The starting design was a 121-residue nanobody against dihydroneopterin aldolase, modelled with its body against a helix of the target and CDR3 reaching a nearby strand. All structures and binding outcomes here were computed, and none was measured.

Target sequence: MTGISPMLQAAMMLGLREWGTIRLEALVRQVDIGVHDHEKGKTQPLRFDIEVLVESNDAEDSIDDVLDYEYLEHSVDSALAFSRAELQETIARRILDSVMTPKSALAARVSLTKLDVMGFDSQLGCTLVRMPKSE

Starting nanobody, numbered sequentially rather than by an antibody scheme: QVQLQESGGGLVQPGGSLRLSCAASGFTFSDYNMYWVRQAPEKGLEWVSVIFRDGRTAYYADSVKGRFTVSRDNAKNTLYLQMNSLKPEDAAQYYCAKIPISSSGRVTAVRGQGTQVTVSS

Predicted starting complex, target first:
Amino acid sequence: MTGISPMLQAAMMLGLREWGTIRLEALVRQVDIGVHDHEKGKTQPLRFDIEVLVESNDAEDSIDDVLDYEYLEHSVDSALAFSRAELQETIARRILDSVMTPKSALAARVSLTKLDVMGFDSQLGCTLVRMPKSE
Amino acid sequence: QVQLQESGGGLVQPGGSLRLSCAASGFTFSDYNMYWVRQAPEKGLEWVSVIFRDGRTAYYADSVKGRFTVSRDNAKNTLYLQMNSLKPEDAAQYYCAKIPISSSGRVTAVRGQGTQVTVSS
């Protein structure tokens, strides 16, 4: 049994001969998130990791399809600034929707991880994946 | 002090056009990606558009893509939204916004008082 990455699986589903990923790793923001009373009204460091499957060469040169670090960072920051979610999954879903907006984005993985854990929490992180549609 | 002042709203008929402006002061405008967001009655805040610091890279919500155009003039510290083919569902209070990130890494939104867009059928 092998753990095939979601982006490799998506590339295989699409029959791509050449592909790549655009990655944002270890972006940290202070976020007011959490459902427990001791968490409300306080920020905590949250780590974001994003990977987007792109069809190589063509996506890198298109001005209308630029998908780079700045766009991924925008996706995180807008989700945090204009969202009223208290759950990591809700934030992750909003980021996922944003990073999949450019035409060059074929599939994506978004991971959120709480960094300031003083004891064990049943919810240390959240990962969402969007696979390509059959088109 | 950071100030954002929206203007250009009004009453239009369906299919009509409006051009919103946002005058910015109290910060280095050219350092920030700038946003348009809107809020209709009894609804949450909805992201509409972003234009990046370079003044050329822009993205739009699906509901406005092809009808709205965001632009900025960094020399005049002004953000614009050209709204064409307006629909009743576009009626809302429109805000321009920036997202400063503090030295501690906290993400906040700063926005103006808004300008009202009303589309009468």
């Amino acid at each position: 049994m092998t753990g095939i990455s979601p982006m490799l699986q998506a590339a295989m589903m699409l029959g791509l001969r050449e592909w790549g990923t655009i990655r944002l790793e270890a972006l940290v923001r202070q976020v007011d998130i959490g459902v427990h009373d001791h968490e409300k009204g306080k920020t905590q460091p949250l780590r974001f990791d994003i990977e987007v499957l792109v069809e190589s060469n063509d996506a890198e040169d298109s001005i209308d399809d630029v998908l780079d670090y700045e766009y991924l960072e925008h996706s995180v920051d807008s989700a945090l600034a204009f969202s009223r979610a208290e759950l990591q999954e809700t934030i992750a879903r909003r980021i996922l929707d944003s990073v999949m907006t450019p035409k060059s984005a074929l599939a994506a993985r978004v991971s959120l991880t709480k960094l300031d854990v003083m004891g064990f929490d049943s919810q240390l992180g959240c990962t969402l994946v969007r696979m390509p549609k059959s088109e | 002090q950071v100030q954002l002042q929206e203007s250009g709203g009004g009453l239009v008929q369906p299919g009509g056009s409006l051009r919103l402006s946002c005058a910015a002061s109290g910060f280095t405008f050219s350092d920030y990606n700038m946003y348009w967001v809107r809020q209709a009655p009894e609804k949450g805040l909805e992201w509409v558009s972003v234009i990046f610091r370079d003044g050329r890279t822009a993205y739009y919500a699906d509901s406005v893509k092809g009808r709205f155009t965001v632009s900025r003039d960094n020399a005049k510290n002004t953000l614009y939204l050209q709204m064409n083919s307006l629909k009743p569902e576009d009626a809302a209070q429109y805000y321009c916004a920036k997202i400063p990130i503090s030295s501690s890494g906290r993400v906040t939104a700063v926005r103006g008082q808004g300008t009202q867009v009303t589309v009468s059928s």

The binder's Tyr35 hydrogen-bonded to target His74 and joined Val37, Ala97, Ile99 and Ala109 around target Phe82. In CDR2, Val50, Phe52 and Tyr59 covered target Tyr71 and His74, while Arg53 paired with target Glu70. In CDR3, Ile101 and Val107 lay against target Arg29, and Gly105 bonded backbone to backbone with target Gln30.

## Mutant 1

Gly105→Ala decreased predicted affinity relative to the starting design, which remained the current lead. Glycine had made the backbone hydrogen bond to target Gln30. The mutant could not be placed reliably, so the cost of the added methyl group went unexplained.

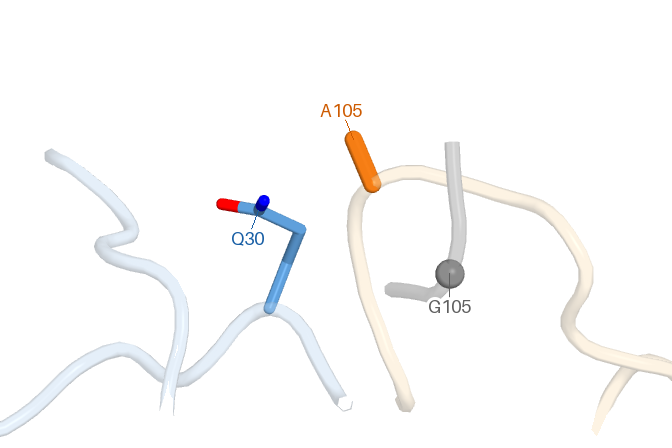
Gly105→Ala beside target Gln30, with the old side chain gray, the new one orange and target residues blue, as in all close-ups. Only one of the repeated predictions is pictured each time, with dashes for its possible hydrogen bonds; only those that persist from model to model count as bonds in the text.

## Mutant 2

Introducing Phe52→Val gave looser predicted binding. The ring had rested on target Tyr71 and His74. No dependable pose emerged, but a short, branched valine probably could not span those two aromatic side chains.

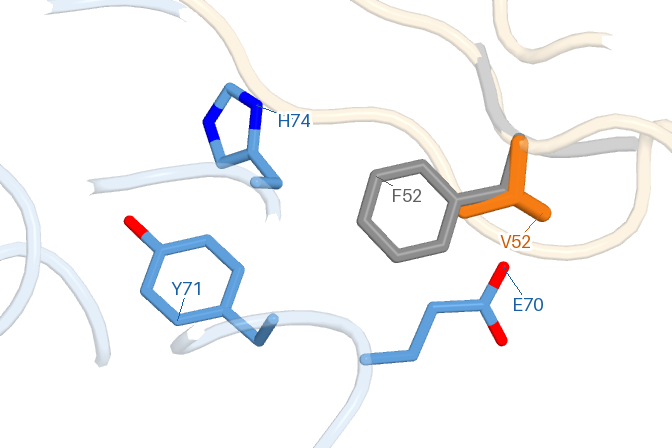
Phe52→Val laid onto the earlier pose, with target Glu70, Tyr71 and His74.

## Mutant 3

Computed affinity following Ile99→Asn turned out lower. Isoleucine had contacted target Asp77, Ala81 and Phe82. The mutant's placement was uncertain, though a polar amide would plausibly be a poor partner for the nonpolar alanine and phenylalanine.

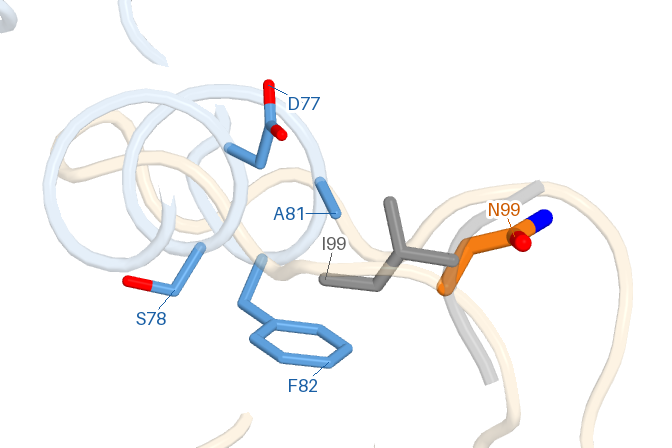
Ile99→Asn laid onto the earlier pose, with target Asp77, Ser78, Ala81 and Phe82.

## Mutant 4

With Val50→Leu/Gly105→Leu/Arg106→Glu, the binder was expected to bind less avidly. The original residues had met target His74, Gln30 and Thr43, respectively. Without a reliable pose, the two increases in bulk could not be separated from the charge reversal.

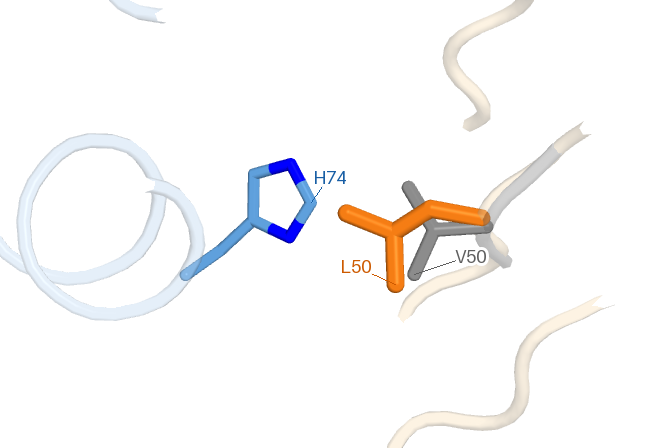
Val50→Leu laid onto the earlier pose, with target His74.

## Mutant 5

Arg53→Lys increased predicted affinity, and this mutant became the current lead. Arginine had formed a salt bridge with target Glu70, whereas lysine kept the positive charge but held no consistent contact in this model. The contacts did not explain the gain.

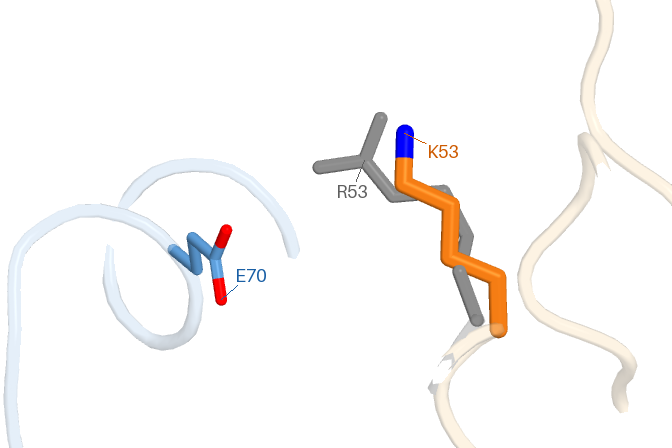
Arg53→Lys with target Glu70.

## Mutant 6

Adding Tyr32→His/Phe52→Tyr/Ala58→Thr to the current lead loosened modelled binding. Tyr32 had lacked a regular partner and Ala58 had only grazed target Asp64, while Phe52 had lain against target Glu70, Tyr71 and His74. That made the new hydroxyl at 52 a suspect, but the mutation was not isolated and the pose was unresolved.

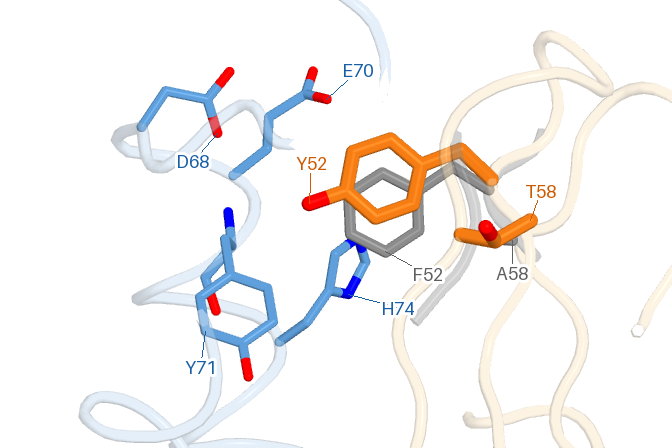
Phe52→Tyr/Ala58→Thr with target Asp68, Glu70, Tyr71 and His74.

## Mutant 7

Predicted affinity following Asn33→Phe/Ser104→Asn/Gly105→Asn/Ala109→Leu came out higher, and all four mutations were carried forward. In CDR1, Phe33 reached target Glu70 and His74, where asparagine had made no lasting contact. Asn105 kept the backbone bond to target Gln30 and added packing against Arg29, while Asn104, like serine, only brushed Gln30.

Leu109 retained target Phe82 but not Ala81. Elsewhere, the binder's Trp47 gained contact with target Phe82, and its Phe52 lost target His74. The added packing at 33 and 105 may have helped, though no single mutation could be credited.

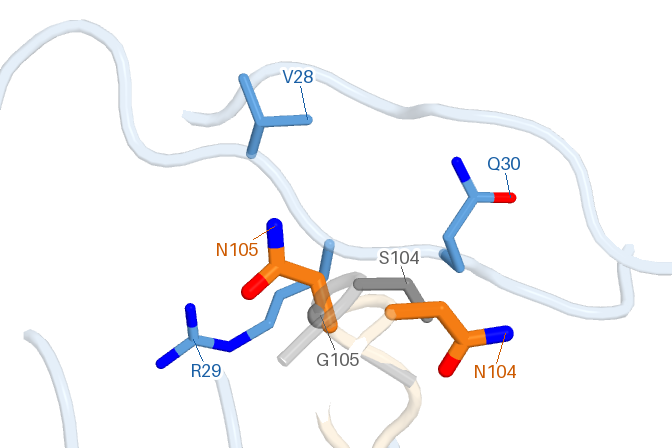
Gly105→Asn/Ser104→Asn with target Val28, Arg29 and Gln30.

## Mutant 8

With Phe29→Ile/Ile101→Leu/Arg106→Gln, the binder was predicted to bind more avidly and became the current lead. Binder position 29 had no stable contact before or after. Leu101 stayed on target Arg29 but left Asp77, and Gln106 lay against target Gln30 as well as Thr43.

The binder's Asn105 gained a hydrogen bond to the backbone of target Val28, and Tyr35 regained target Ser78. Val107 left target Arg29, and Lys53 lost a salt bridge to target Glu70 that had appeared in the preceding lead. A closer fit of CDR3 along the strand was a plausible joint effect.

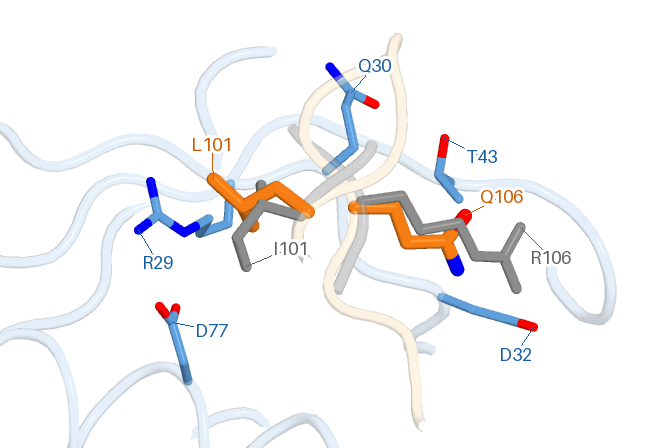
Arg106→Gln/Ile101→Leu with target Arg29, Gln30, Asp32, Thr43 and Asp77.

## Mutant 9

Phe33→Leu raised computed affinity and was kept in the current lead. Leucine touched the same target residues, Glu70 and His74, and the binder's Phe52 regained contact with Glu70. An aromatic ring was evidently unnecessary at 33, and the smaller side chain may have let Phe52 settle against the helix.

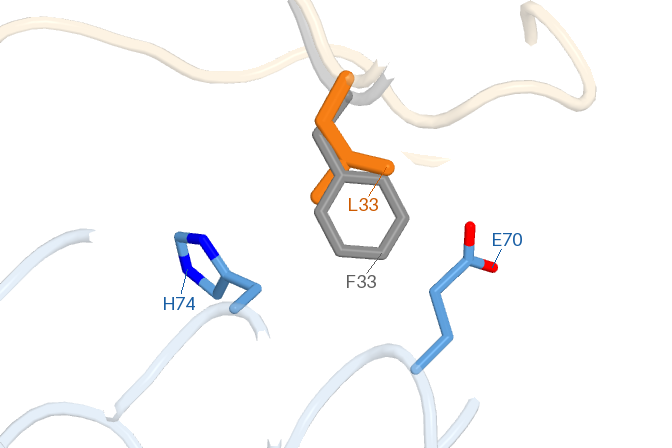
Phe33→Leu with target Glu70 and His74.

## Mutant 10

Introducing Phe52→Ala/Asp54→Phe/Leu101→Val/Asn105→Phe gave far looser predicted binding. The mutations removed the ring covering target Glu70, Tyr71 and His74, shortened a side chain on Arg29, and eliminated the amide bonded to Val28. The binder's Asp54 had only skimmed target Ile63. No trustworthy pose was found, so damage at both helix and strand remained an inference.

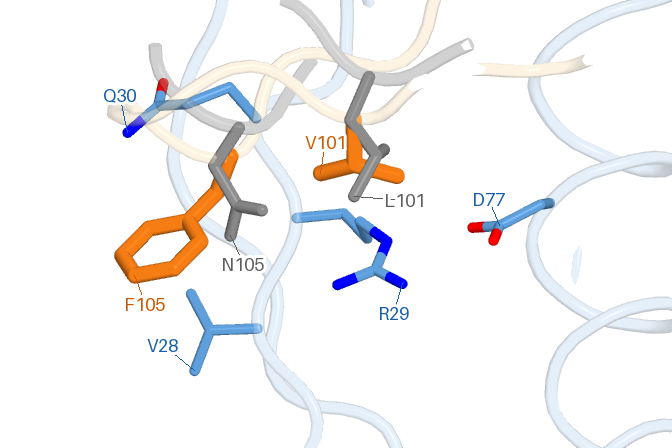
Asn105→Phe/Leu101→Val with target Val28, Arg29, Gln30 and Asp77.

## Mutant 11

Modelled affinity following Phe52→Tyr/Leu101→Ile/Asn104→Ser/Asn105→Gly turned out far lower. Tyr52 gained a hydrogen bond to the backbone of target Tyr71 but lost His74. Gly105 kept the backbone bond to target Gln30 while giving up Val28 and Arg29. Ser104 still grazed target Gln30, but Gln106 came away from it.

Ile101 added target Asp77 and Val107 returned to target Arg29. These gains apparently could not offset the losses, although each mutation's share was unknown.

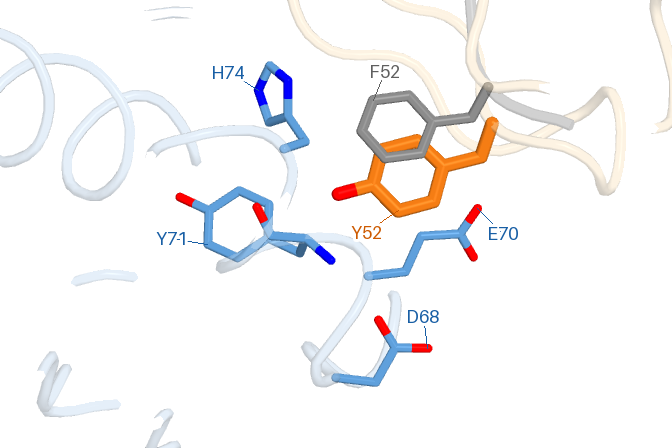
Phe52→Tyr with target Asp68, Glu70, Tyr71 and His74.

## Mutant 12

With Asn104→Ser/Asn105→Gly/Gln106→Pro/Leu109→Ala, the binder was expected to bind far less avidly. Position 105 lost its hydrogen bonds to target Val28 and Gln30, Pro106 retained only target Thr43, Ser104 had no regular contact, and Leu101 left target Arg29.

Ala109 still met target Phe82, now joined by the binder's Ala97, and Val107 picked up target Arg29. A flexible glycine beside a constrained proline may have shifted the loop out of alignment with the strand.

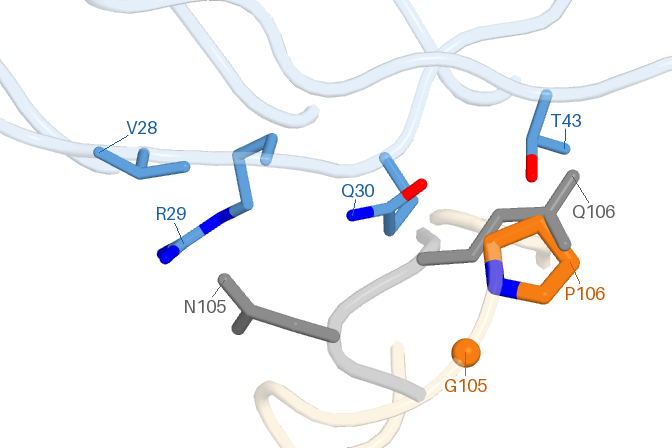
Asn105→Gly/Gln106→Pro with target Val28, Arg29, Gln30 and Thr43.

## Mutant 13

Asn104→Ser alone decreased predicted affinity relative to the current lead. Asparagine had lightly touched target Gln30 and Thr43, and serine brushed only Gln30. So small a difference hardly explained the result, and an effect on loop shape was possible.

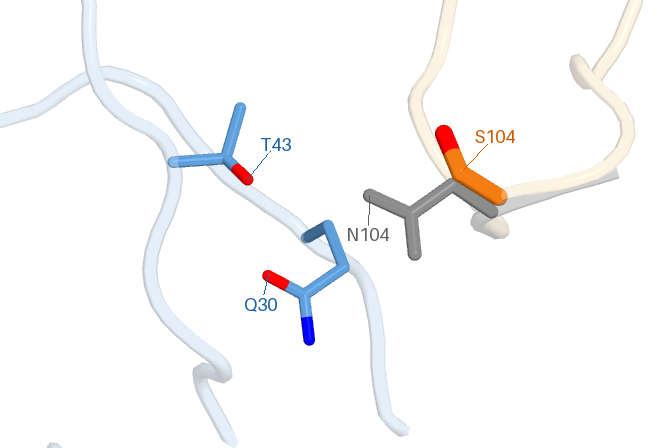
Asn104→Ser with target Gln30 and Thr43.

## Mutant 14

Introducing Asn105→Asp loosened computed binding. The backbone bond to target Gln30 survived, but the hydrogen bond to Val28 and the packing against Arg29 disappeared. Asparagine's amide can donate a hydrogen bond to a backbone carbonyl and aspartate's carboxylate cannot, which probably accounted for the loss. No compensating salt bridge formed with target Arg29.

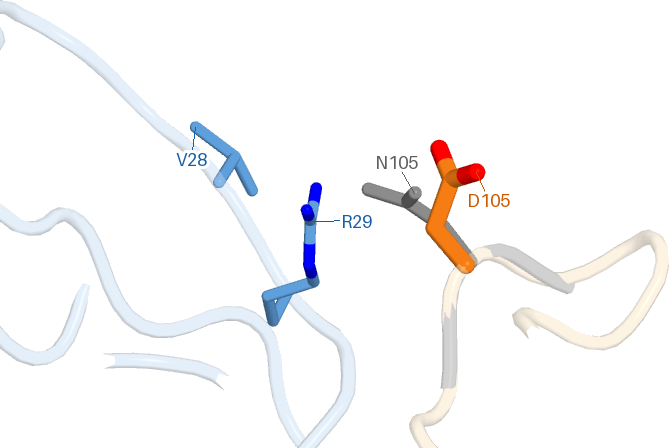
Asn105→Asp with target Val28 and Arg29.

## Mutant 15

Predicted affinity following Tyr59→Leu/Asn104→Tyr/Asn105→Leu/Gln106→Thr was far lower. Tyr59 had hydrogen-bonded to the backbone of target Val66 and rested on Tyr71 and Pro102, while binder residues 104 to 106 had lined the strand. Leucine could supply neither the hydroxyl at 59 nor the amide at 105, a plausible cause that the uncertain pose left unconfirmed.

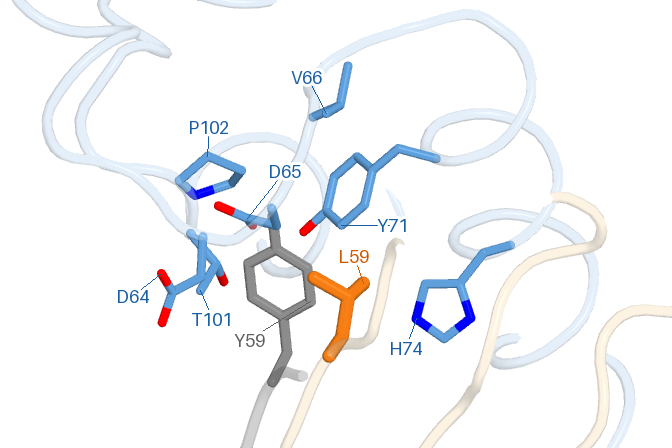
Tyr59→Leu with target Asp64, Asp65, Val66, Tyr71, His74, Thr101 and Pro102.

## Mutant 16

With Leu101→Asn, the binder was predicted to bind far less avidly. Leucine had leaned on target Arg29, whereas asparagine found no stable partner. Asn105 now touched target Val28 without the hydrogen bond, and Gln106 lost target Thr43.

New contact between the binder's Thr57 and target Val66, and a hydrogen bond from its Ser102 to target Arg29, did not compensate. A nonpolar side chain at 101 probably helped hold the rest of CDR3 in position.

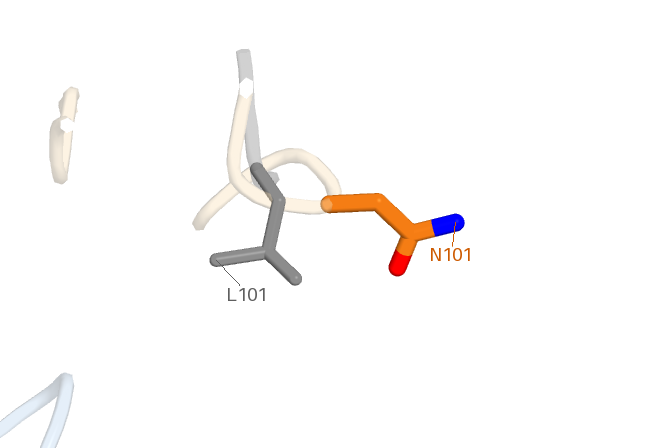
Leu101→Asn with the old binder laid onto the new pose and no target residue close enough to draw.

## The final design

Mutant 9 was the best design overall, with far better predicted binding than the start and a moderately confident modelled interface. It carried Phe29→Ile/Asn33→Leu/Arg53→Lys/Ile101→Leu/Ser104→Asn/Gly105→Asn/Arg106→Gln/Ala109→Leu.

Final sequence: QVQLQESGGGLVQPGGSLRLSCAASGFTISDYLMYWVRQAPEKGLEWVSVIFKDGRTAYYADSVKGRFTVSRDNAKNTLYLQMNSLKPEDAAQYYCAKIPLSSNNQVTLVRGQGTQVTVSS

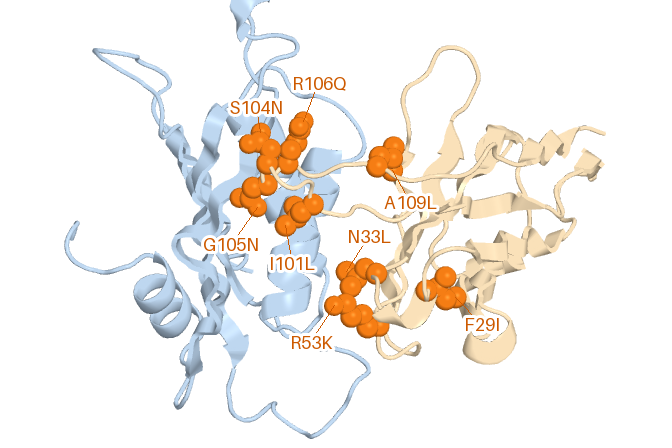
The whole final complex, with the target pale blue, the binder pale orange and side chains that differ from the start as orange spheres.

## What the target wanted

Along the target helix, the predictions favored mostly nonpolar cover. The binder's Leu33, Val50 and Phe52 covered the patch formed by target Glu70, Tyr71 and His74, with leucine preferred to phenylalanine at 33 and phenylalanine to valine at 52. Target Phe82 was surrounded by the binder's Tyr35, Val37, Trp47, Ile99 and Leu109, although only 99 was tested alone. Tyrosines at 35 and 59 added hydrogen bonds to target His74 and the Val66 backbone.

Along the strand from target Val28 to Gln30, the predictions favored a binder with leucine at 101 against Arg29 and a neutral hydrogen-bond donor, asparagine, at 105. They also preferred asparagine to serine at 104 and, in CDR2, lysine to arginine at 53, for unclear reasons. Gln106 fitted well but arrived with other mutations.

The predictions argued against replacing the binder's nonpolar 99 or 101 with a polar amide, shrinking 52, or putting a carboxylate at 105. Tyrosine at 52 and proline at 106 were doubtful choices, seen only in combinations that fared worse.